# Shaping an antibody against a DUF4367 protein

The target is a DUF4367 domain-containing protein from a Candidatus Aenigmatarchaeota archaeon. Its site spans beta strands and neighbouring loops, mixing aromatic, aliphatic and charged side chains.

Target sequence: MYYRINKLCGREDYSVKFNGKIDSKIVNKILEVLKDFEVKSKSSDSIWLQKGDKRIFVFFYGEILFTNFTKDEVTSIVNSIVG

Starting antibody Fv: VH: QVQLQQSGAELVKPGASVKLSCKASGYTFTLFPFYWVKQRPGQGLEWIGEIIQKYGMTNFNEKFKSKATLTVDKSSSTAYMQLSSLTSEDSAVYYCTRGNSQFYWGQGTLVTVSA VL: DIQMTQSPASLSVSVGETVTITCRASENVEKNLAWYQQKQGKSPQLLVYAADKLGDGVPSRFSGSGSGTQYSLKINSLQSEDFGSYYCQHYWGKLNTFGGGTKLEIK

In silico complex, binder last:
Amino acid sequence: MYYRINKLCGREDYSVKFNGKIDSKIVNKILEVLKDFEVKSKSSDSIWLQKGDKRIFVFFYGEILFTNFTKDEVTSIVNSIVG
Amino acid sequence: QVQLQQSGAELVKPGASVKLSCKASGYTFTLFPFYWVKQRPGQGLEWIGEIIQKYGMTNFNEKFKSKATLTVDKSSSTAYMQLSSLTSEDSAVYYCTRGNSQFYWGQGTLVTVSA
Amino acid sequence: DIQMTQSPASLSVSVGETVTITCRASENVEKNLAWYQQKQGKSPQLLVYAADKLGDGVPSRFSGSGSGTQYSLKINSLQSEDFGSYYCQHYWGKLNTFGGGTKLEIK
Repeated sequence: MYYRINKLCGREDYSVKFNGKIDSKIVNKILEVLKDFEVKSKSSDSIWLQKGDKRIFVFFYGEILFTNFTKDEVTSIVNSIVG
Repeated sequence: QVQLQQSGAELVKPGASVKLSCKASGYTFTLFPFYWVKQRPGQGLEWIGEIIQKYGMTNFNEKFKSKATLTVDKSSSTAYMQLSSLTSEDSAVYYCTRGNSQFYWGQGTLVTVSA
Repeated sequence: DIQMTQSPASLSVSVGETVTITCRASENVEKNLAWYQQKQGKSPQLLVYAADKLGDGVPSRFSGSGSGTQYSLKINSLQSEDFGSYYCQHYWGKLNTFGGGTKLEIK
């Protein structure tokens, strides 16, 4: 699965766009990789994960938003999910 | 069926602000981002920015970062764009669109900035 | 971010001809590219998404192709209702940038 990391207007905010939907298999891998994050909400279209001021929003249409992360942290997490 | 219904035409004076609305129906409002697009008379399409409304995150074309403010009202399934410090360069049709693979467009809102 | 170059800027053709419009992206957009038709005084209408998939209700004389940085919209057997402006757009980068547009006029 291909992806692109895009730096957003915020200081430490990123959008990761995927070439495809984030299906249940990928969601399970995300939850495994990010098991130290709290699941703040979970719905039919997205998941909100949080640890302190770090927030991750997983949209099943194929995008993950990261707030208060460095690019290196985002890259490491995404590689663990898809790698 | 997906519909994006935009607010009516605006005639405003230079230096004022205007707030445009886009009401969504026919799908779950939080499922896709909203995009805003500018088109001056006889010119091409310019992508202004987006709001990821479920979590209130925004992203802008740098050209519009200080011009436009994007908000939502989840309870009414409505997206808003406020344009500030209007000049004649802001006279245009403004469209809202639903992003991702099946792009749907509102009918556009004409903004005319005239002294 | 990713830049889009659309060509030609305008094109003068006759009904029944075949037209090809191109877009070049400054980097690979992984087929995250759409084509729109805009008739005078109307909002843009989706023709093609994902580089080569027709939107609902779009006539089969329209087709999209390409991959990587090079994408094309083809209109076979041009009809009188096809005159207007055409835009490409990628949705892969930080921005969702439009190409500069192609004005399709009657010869």

Every structure and binding effect described here is a computational prediction, not a measurement. Antibody residues are marked HC (heavy chain) or LC (light chain), and unmarked residues belong to the target. Numbering runs sequentially along each chain. Each candidate derives from the parent sequence, the best design so far.

## 1. HC Y55D, LC K94T

HC Tyr55 hydrogen-bonds to Ser46 and rests against Trp48, Phe57 and Phe59. LC Lys94 makes a backbone hydrogen bond to Asn6. How should this candidate rank against the parent sequence?

Far below it in predicted binding, with no reliable pose. Aspartate probably suits the aromatic patch poorly, though either replacement could be responsible.

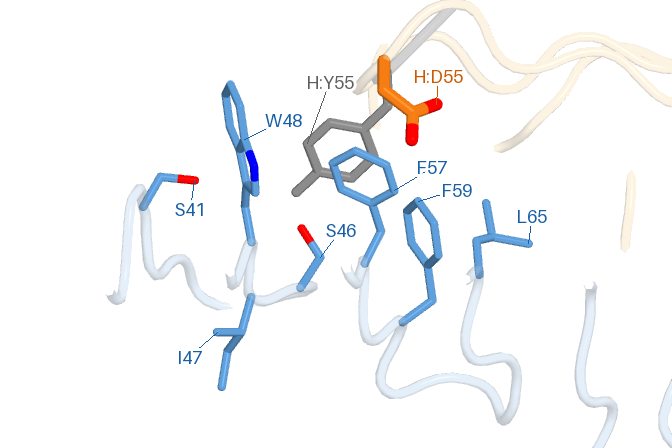
HC Y55D overlaid on the parent pose near Trp48 and Phe57, with the old side chain gray, the new orange and target residues blue. Each close-up shows one of several predicted models, with close polar atoms joined by dashes; a bond that most other predictions lack is treated as absent in the text.

## 2. LC G93N, LC K94G

LC Gly93 and LC Lys94 form backbone hydrogen bonds with Lys17 and Asn6, respectively. Would these replacements raise or lower binding?

Lower it sharply, the prediction says, leaving the placement uncertain. Moving the glycine may alter the loop shape that aligns those bonds.

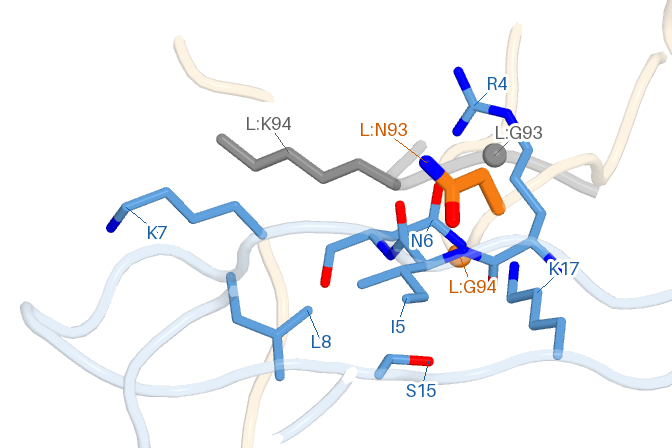
LC G93N and K94G on the parent pose, near Asn6 and Lys17.

## 3. HC K54Y, HC Y55W, LC G93T, LC K94R

HC Lys54 forms a salt bridge with Asp45 and hydrogen bonds with Ser43 and Ser46. HC Tyr55 covers the aromatic patch, and the LC pair holds Lys17 and Asn6. Does this candidate bind less well?

Yes, far less well as modelled, and no dependable pose emerges. Losing the salt bridge or the flexible glycine could explain it.

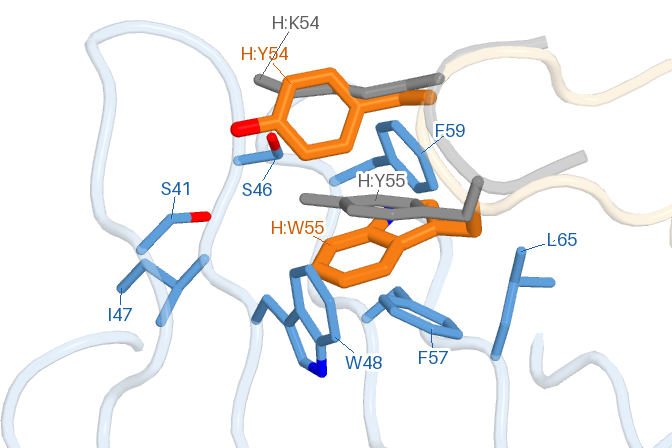
HC Y55W and K54Y on the parent pose, near Ser46 and Phe59.

## 4. HC L31F, HC I52V, HC N59W, LC Y91R

HC Leu31 touches Asp45, HC Ile52 meets Phe59 and Leu65, and HC Asn59 meets Leu8. LC Tyr91 makes a backbone hydrogen bond to Lys17. Is affinity expected to increase?

No; a large decrease is expected. The pose is unresolved, but larger rings may crowd the interface, and arginine may repel Lys17.

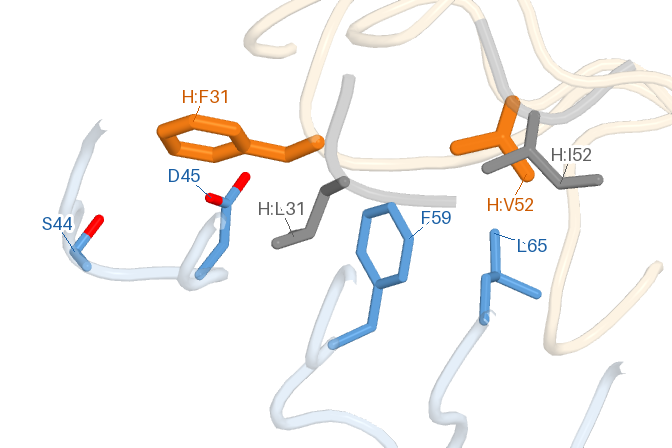
HC L31F and I52V on the parent pose, near Asp45 and Leu65.

## 5. HC N100L, LC N32Q

HC Asn100 lies against Tyr61, while LC Asn32 grazes Asn19. Are these replacements tolerated without loss of affinity?

No, much predicted affinity is lost, along with a credible pose. The modest original contacts do not explain so large a drop.

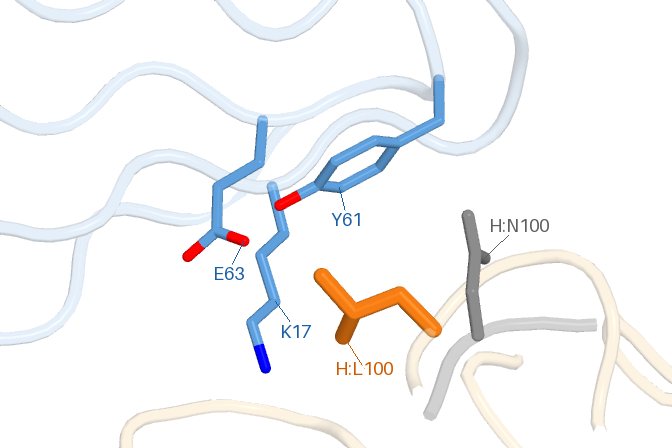
HC N100L with Lys17, Tyr61 and Glu63.

## 6. LC Y91D, LC N96L

LC Tyr91 and LC Asn96 both hydrogen-bond to Lys17. Should binding stay intact or change?

It is predicted to change greatly for the worse, with no settled placement. Leucine's side chain cannot hydrogen-bond, and a nearby aspartate apparently does not compensate.

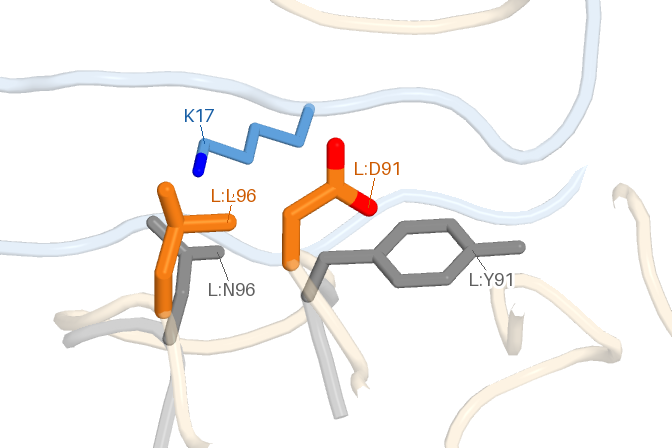
LC Y91D and N96L with Lys17.

## 7. HC P33F, HC I52L, HC M57I, HC S101D

HC Pro33 brushes Tyr61, HC Ile52 meets Phe59 and Leu65, and HC Met57 contacts Phe57, Leu65 and Thr67. HC Ser101 has no consistent partner. Where should this candidate rank?

Far below the parent sequence in computed binding, without a trustworthy pose. Exchanging proline for a bulky ring may distort its loop, but no replacement is tested alone.

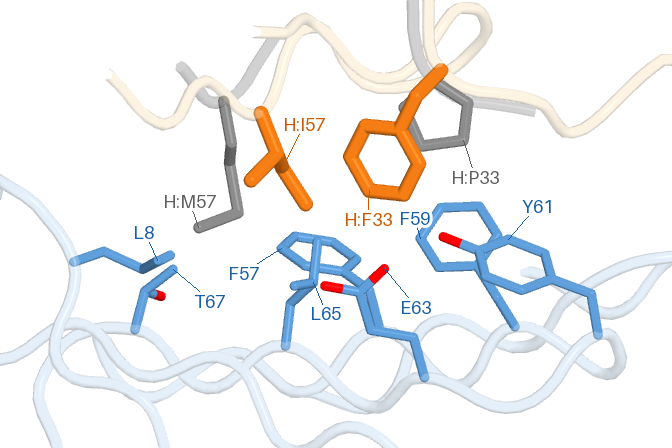
HC M57I and P33F on the parent pose, near Tyr61 and Leu65.

## 8. LC W92N, LC K94Y

LC Trp92 touches Tyr2, Tyr3, Arg4, Lys17, Phe18 and Asn19. Like LC Lys94, it makes a backbone hydrogen bond to Asn6. Would binding be expected to rise or fall?

A steep fall is expected, and the complex is poorly defined. Asparagine is probably too small to replace the broad indole surface.

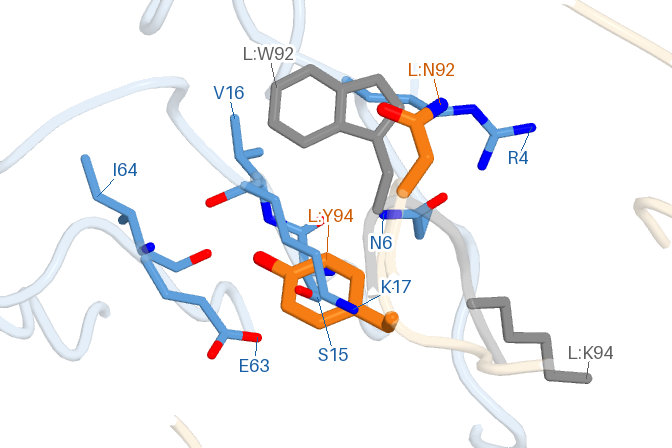
LC W92N and K94Y on the parent pose, near Arg4, Asn6 and Lys17.

## 9. LC G93F, LC K94S

LC Gly93 and LC Lys94 supply backbone bonds to Lys17 and Asn6. Does this candidate bind less well than the parent sequence?

Yes, predicted binding is much weaker, with no convincing pose. Phenylalanine may not fit where glycine approaches the target, although serine could also contribute.

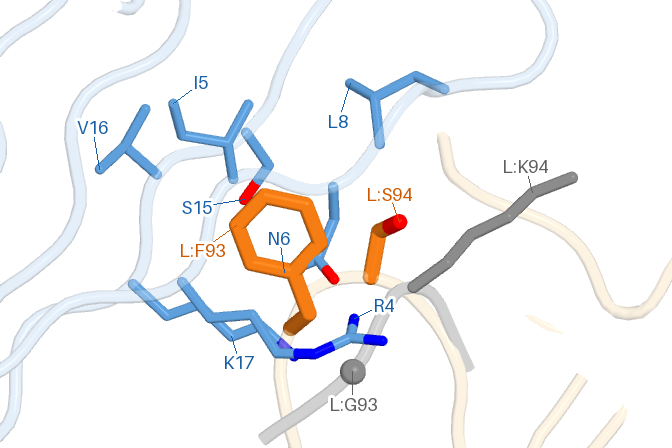
LC G93F and K94S on the parent pose, near Asn6 and Lys17.

## 10. HC L31I, HC F103S

HC Leu31 touches Asp45, while HC Phe103 makes no lasting target contact. Should these replacements increase affinity?

No; a large decrease is expected, and the placement becomes unreliable. Contacts explain little here, but the phenylalanine may support the antibody's own structure.

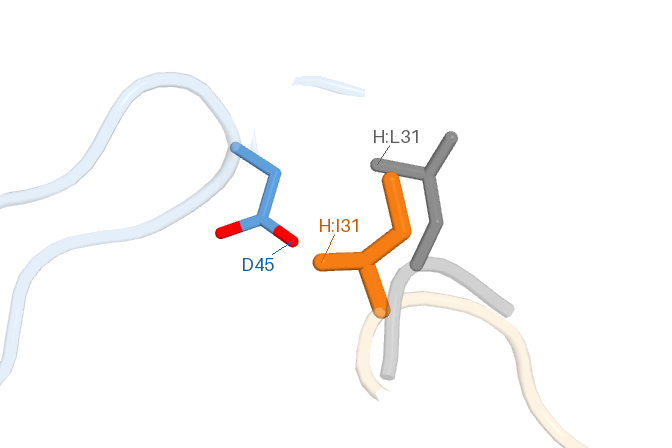
HC L31I on the parent pose, beside Asp45.

## 11. HC Y55W, HC M57L, HC S101Y, LC K94R

HC Tyr55 engages Ser46 and the aromatic patch, and HC Met57 meets Phe57, Leu65 and Thr67. HC Ser101 lacks a regular partner, while LC Lys94 holds Asn6. Are these replacements tolerated?

Yes, and predicted affinity even improves, making this the parent sequence. HC Trp55 gives up the Ser46 bond but spreads over Trp48, Arg55, Ile56, Phe57 and Thr67. LC Arg94 keeps the Asn6 bond and reaches Leu8. HC Leu57 only skims Leu8, Asp13 and Thr67, and HC Tyr101 finds no stable contact.

Elsewhere, HC Lys54 gains Phe57, while HC Glu50 approaches the like-charged Glu63. Broader packing plausibly outweighs that repulsion, though no single replacement can take the credit.

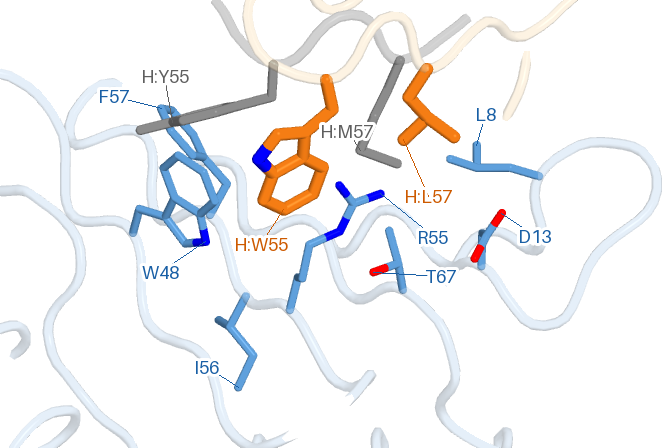
HC Y55W and M57L with Trp48, Arg55, Phe57 and Thr67.

## 12. HC W55D, HC N59I, LC E30S, LC N32R

HC Trp55 covers the patch around Phe57, and HC Asn59 touches Leu8. LC Glu30 meets Tyr2, while LC Asn32 brushes Phe18 and Asn19. Should binding remain intact?

No, it is predicted to become far worse, with no clear pose. As in candidate 1, trading a ring for aspartate probably sacrifices packing, though other replacements may contribute.

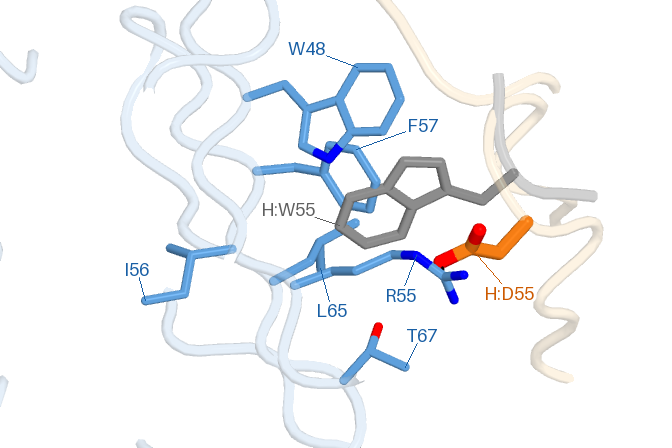
HC W55D with Trp48, Arg55 and Phe57.

## 13. HC F32S, HC Q53H

HC Phe32 rests against Tyr61, and HC Gln53 has no persistent target contact. How should this candidate rank against the parent sequence?

Above it in predicted binding, so both replacements carry forward. HC Ser32 just reaches Phe59, and HC His53 remains unengaged.

Elsewhere, HC Leu31 gains Phe59, HC Phe60 gains Cys9, and LC Asn32 hydrogen-bonds to the Phe18 backbone. HC Pro33 loses Tyr61, HC Lys54 loses Phe57, and HC Trp55 loses Ile56. The benefit seems indirect, perhaps from a reseating of the loops.

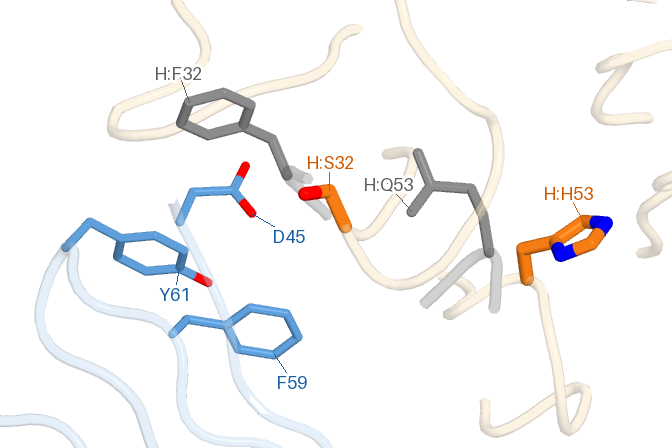
HC F32S and Q53H with Asp45, Phe59 and Tyr61.

## 14. HC I52L, HC Y101L

HC Ile52 touches Leu65, and HC Tyr101 now hydrogen-bonds to the Tyr61 backbone. Would two leucines raise or lower binding?

Raise it, according to the prediction, and this becomes the parent sequence. HC Leu52 meets Phe57, HC Leu101 lies against Tyr61, and HC Leu57 settles onto Thr67. Better nonpolar fit against the two rings may outweigh the lost bond.

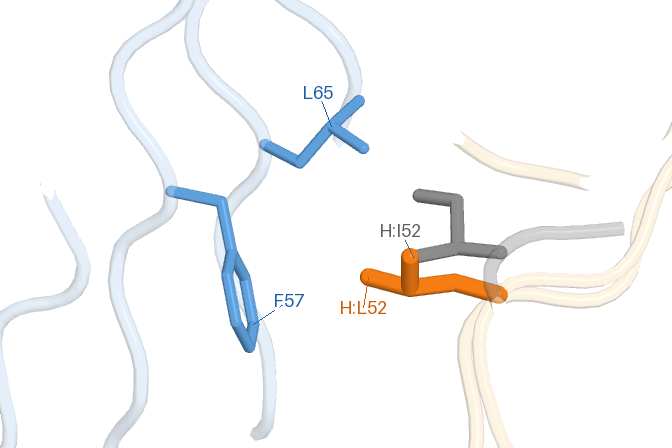
HC I52L with Phe57 and Leu65.

## 15. HC F29Y, HC L52K

HC Phe29 grazes Ser43, while HC Leu52 sits against Phe57. Does this candidate bind less well?

Yes, far less well as modelled. HC Tyr29 hydrogen-bonds to Ser44 and touches Asp45, while HC Lys52 forms a salt bridge with Glu63 and meets Leu65. However, HC Leu31 loses Trp48, LC Glu30 loses Asn19, and LC Asn32 loses its Phe18 bond. The new polar pairs probably cannot repay these losses and the cost of stripping water from lysine.

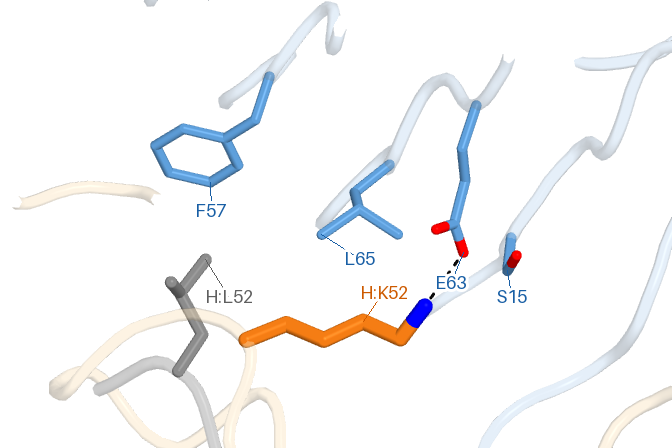
HC L52K with Phe57, Glu63 and Leu65.

## 16. LC Y91L, LC R94T

LC Tyr91 makes a backbone hydrogen bond to Lys17. LC Arg94 makes one to Asn6 and also touches Lys7 and Leu8. Is an affinity increase expected?

No; a large decrease is expected, with the pose in doubt. Smaller side chains may support the loop less well, and threonine lacks arginine's reach.

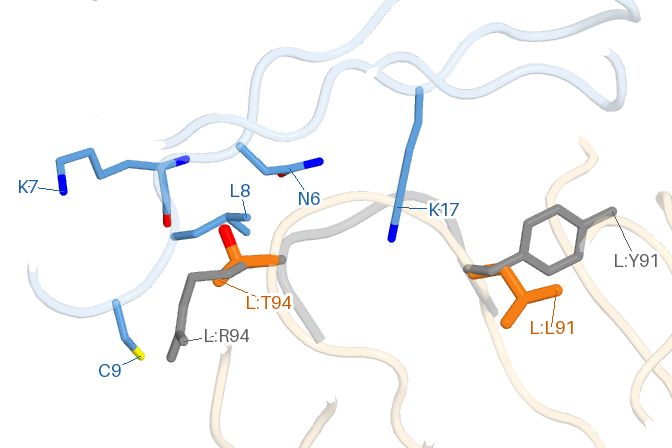
LC R94T and Y91L on the parent pose, near Asn6, Leu8 and Lys17.

## 17. LC R94T, LC N96L

LC Arg94 lies along Asn6, Lys7 and Leu8, and LC Asn96 hydrogen-bonds to Lys17. Is this pair of replacements tolerated?

No, predicted affinity drops heavily, and no reliable complex forms. Lost reach and a lost hydrogen bond are both plausible causes.

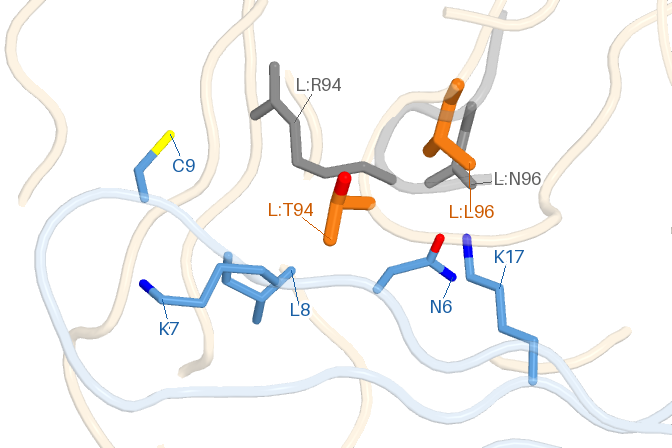
LC R94T and N96L on the parent pose, near Asn6, Leu8 and Lys17.

## What this target wants

Candidate 14 is the best overall, with a confidently modelled interface and predicted binding far above the start. It carries HC F32S, I52L, Q53H, Y55W, M57L and S101L, plus LC K94R.

Final sequence: VH: QVQLQQSGAELVKPGASVKLSCKASGYTFTLSPFYWVKQRPGQGLEWIGEILHKWGLTNFNEKFKSKATLTVDKSSSTAYMQLSSLTSEDSAVYYCTRGNLQFYWGQGTLVTVSA VL: DIQMTQSPASLSVSVGETVTITCRASENVEKNLAWYQQKQGKSPQLLVYAADKLGDGVPSRFSGSGSGTQYSLKINSLQSEDFGSYYCQHYWGRLNTFGGGTKLEIK

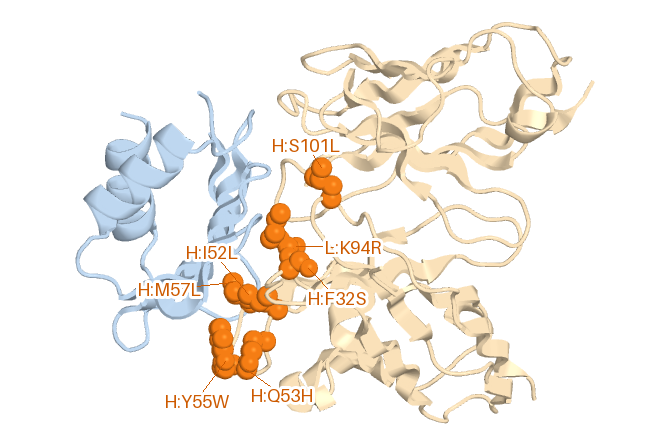
The final complex, with the target pale blue, the binder pale orange and side chains that differ from the start as orange spheres.

The predictions favor nonpolar packing around Phe57, supplied by HC Leu31, Leu52, Trp55 and Leu57, with HC Asn100 and Leu101 against Tyr61. They also favor a light-chain loop that keeps its hydrogen bonds to Asn6 and Lys17: aromatic LC Tyr91 and Trp92, tiny LC Gly93, long LC Arg94 and polar LC Asn96. Nearby, acidic LC Glu27 pairs with Arg4.

They disfavor candidates that put lysine at HC 52 or aspartate at HC 55, enlarge LC Gly93, shrink LC 92 or 94, or make LC 96 nonpolar. Because every candidate combines replacements, these preferences for individual positions remain inferences.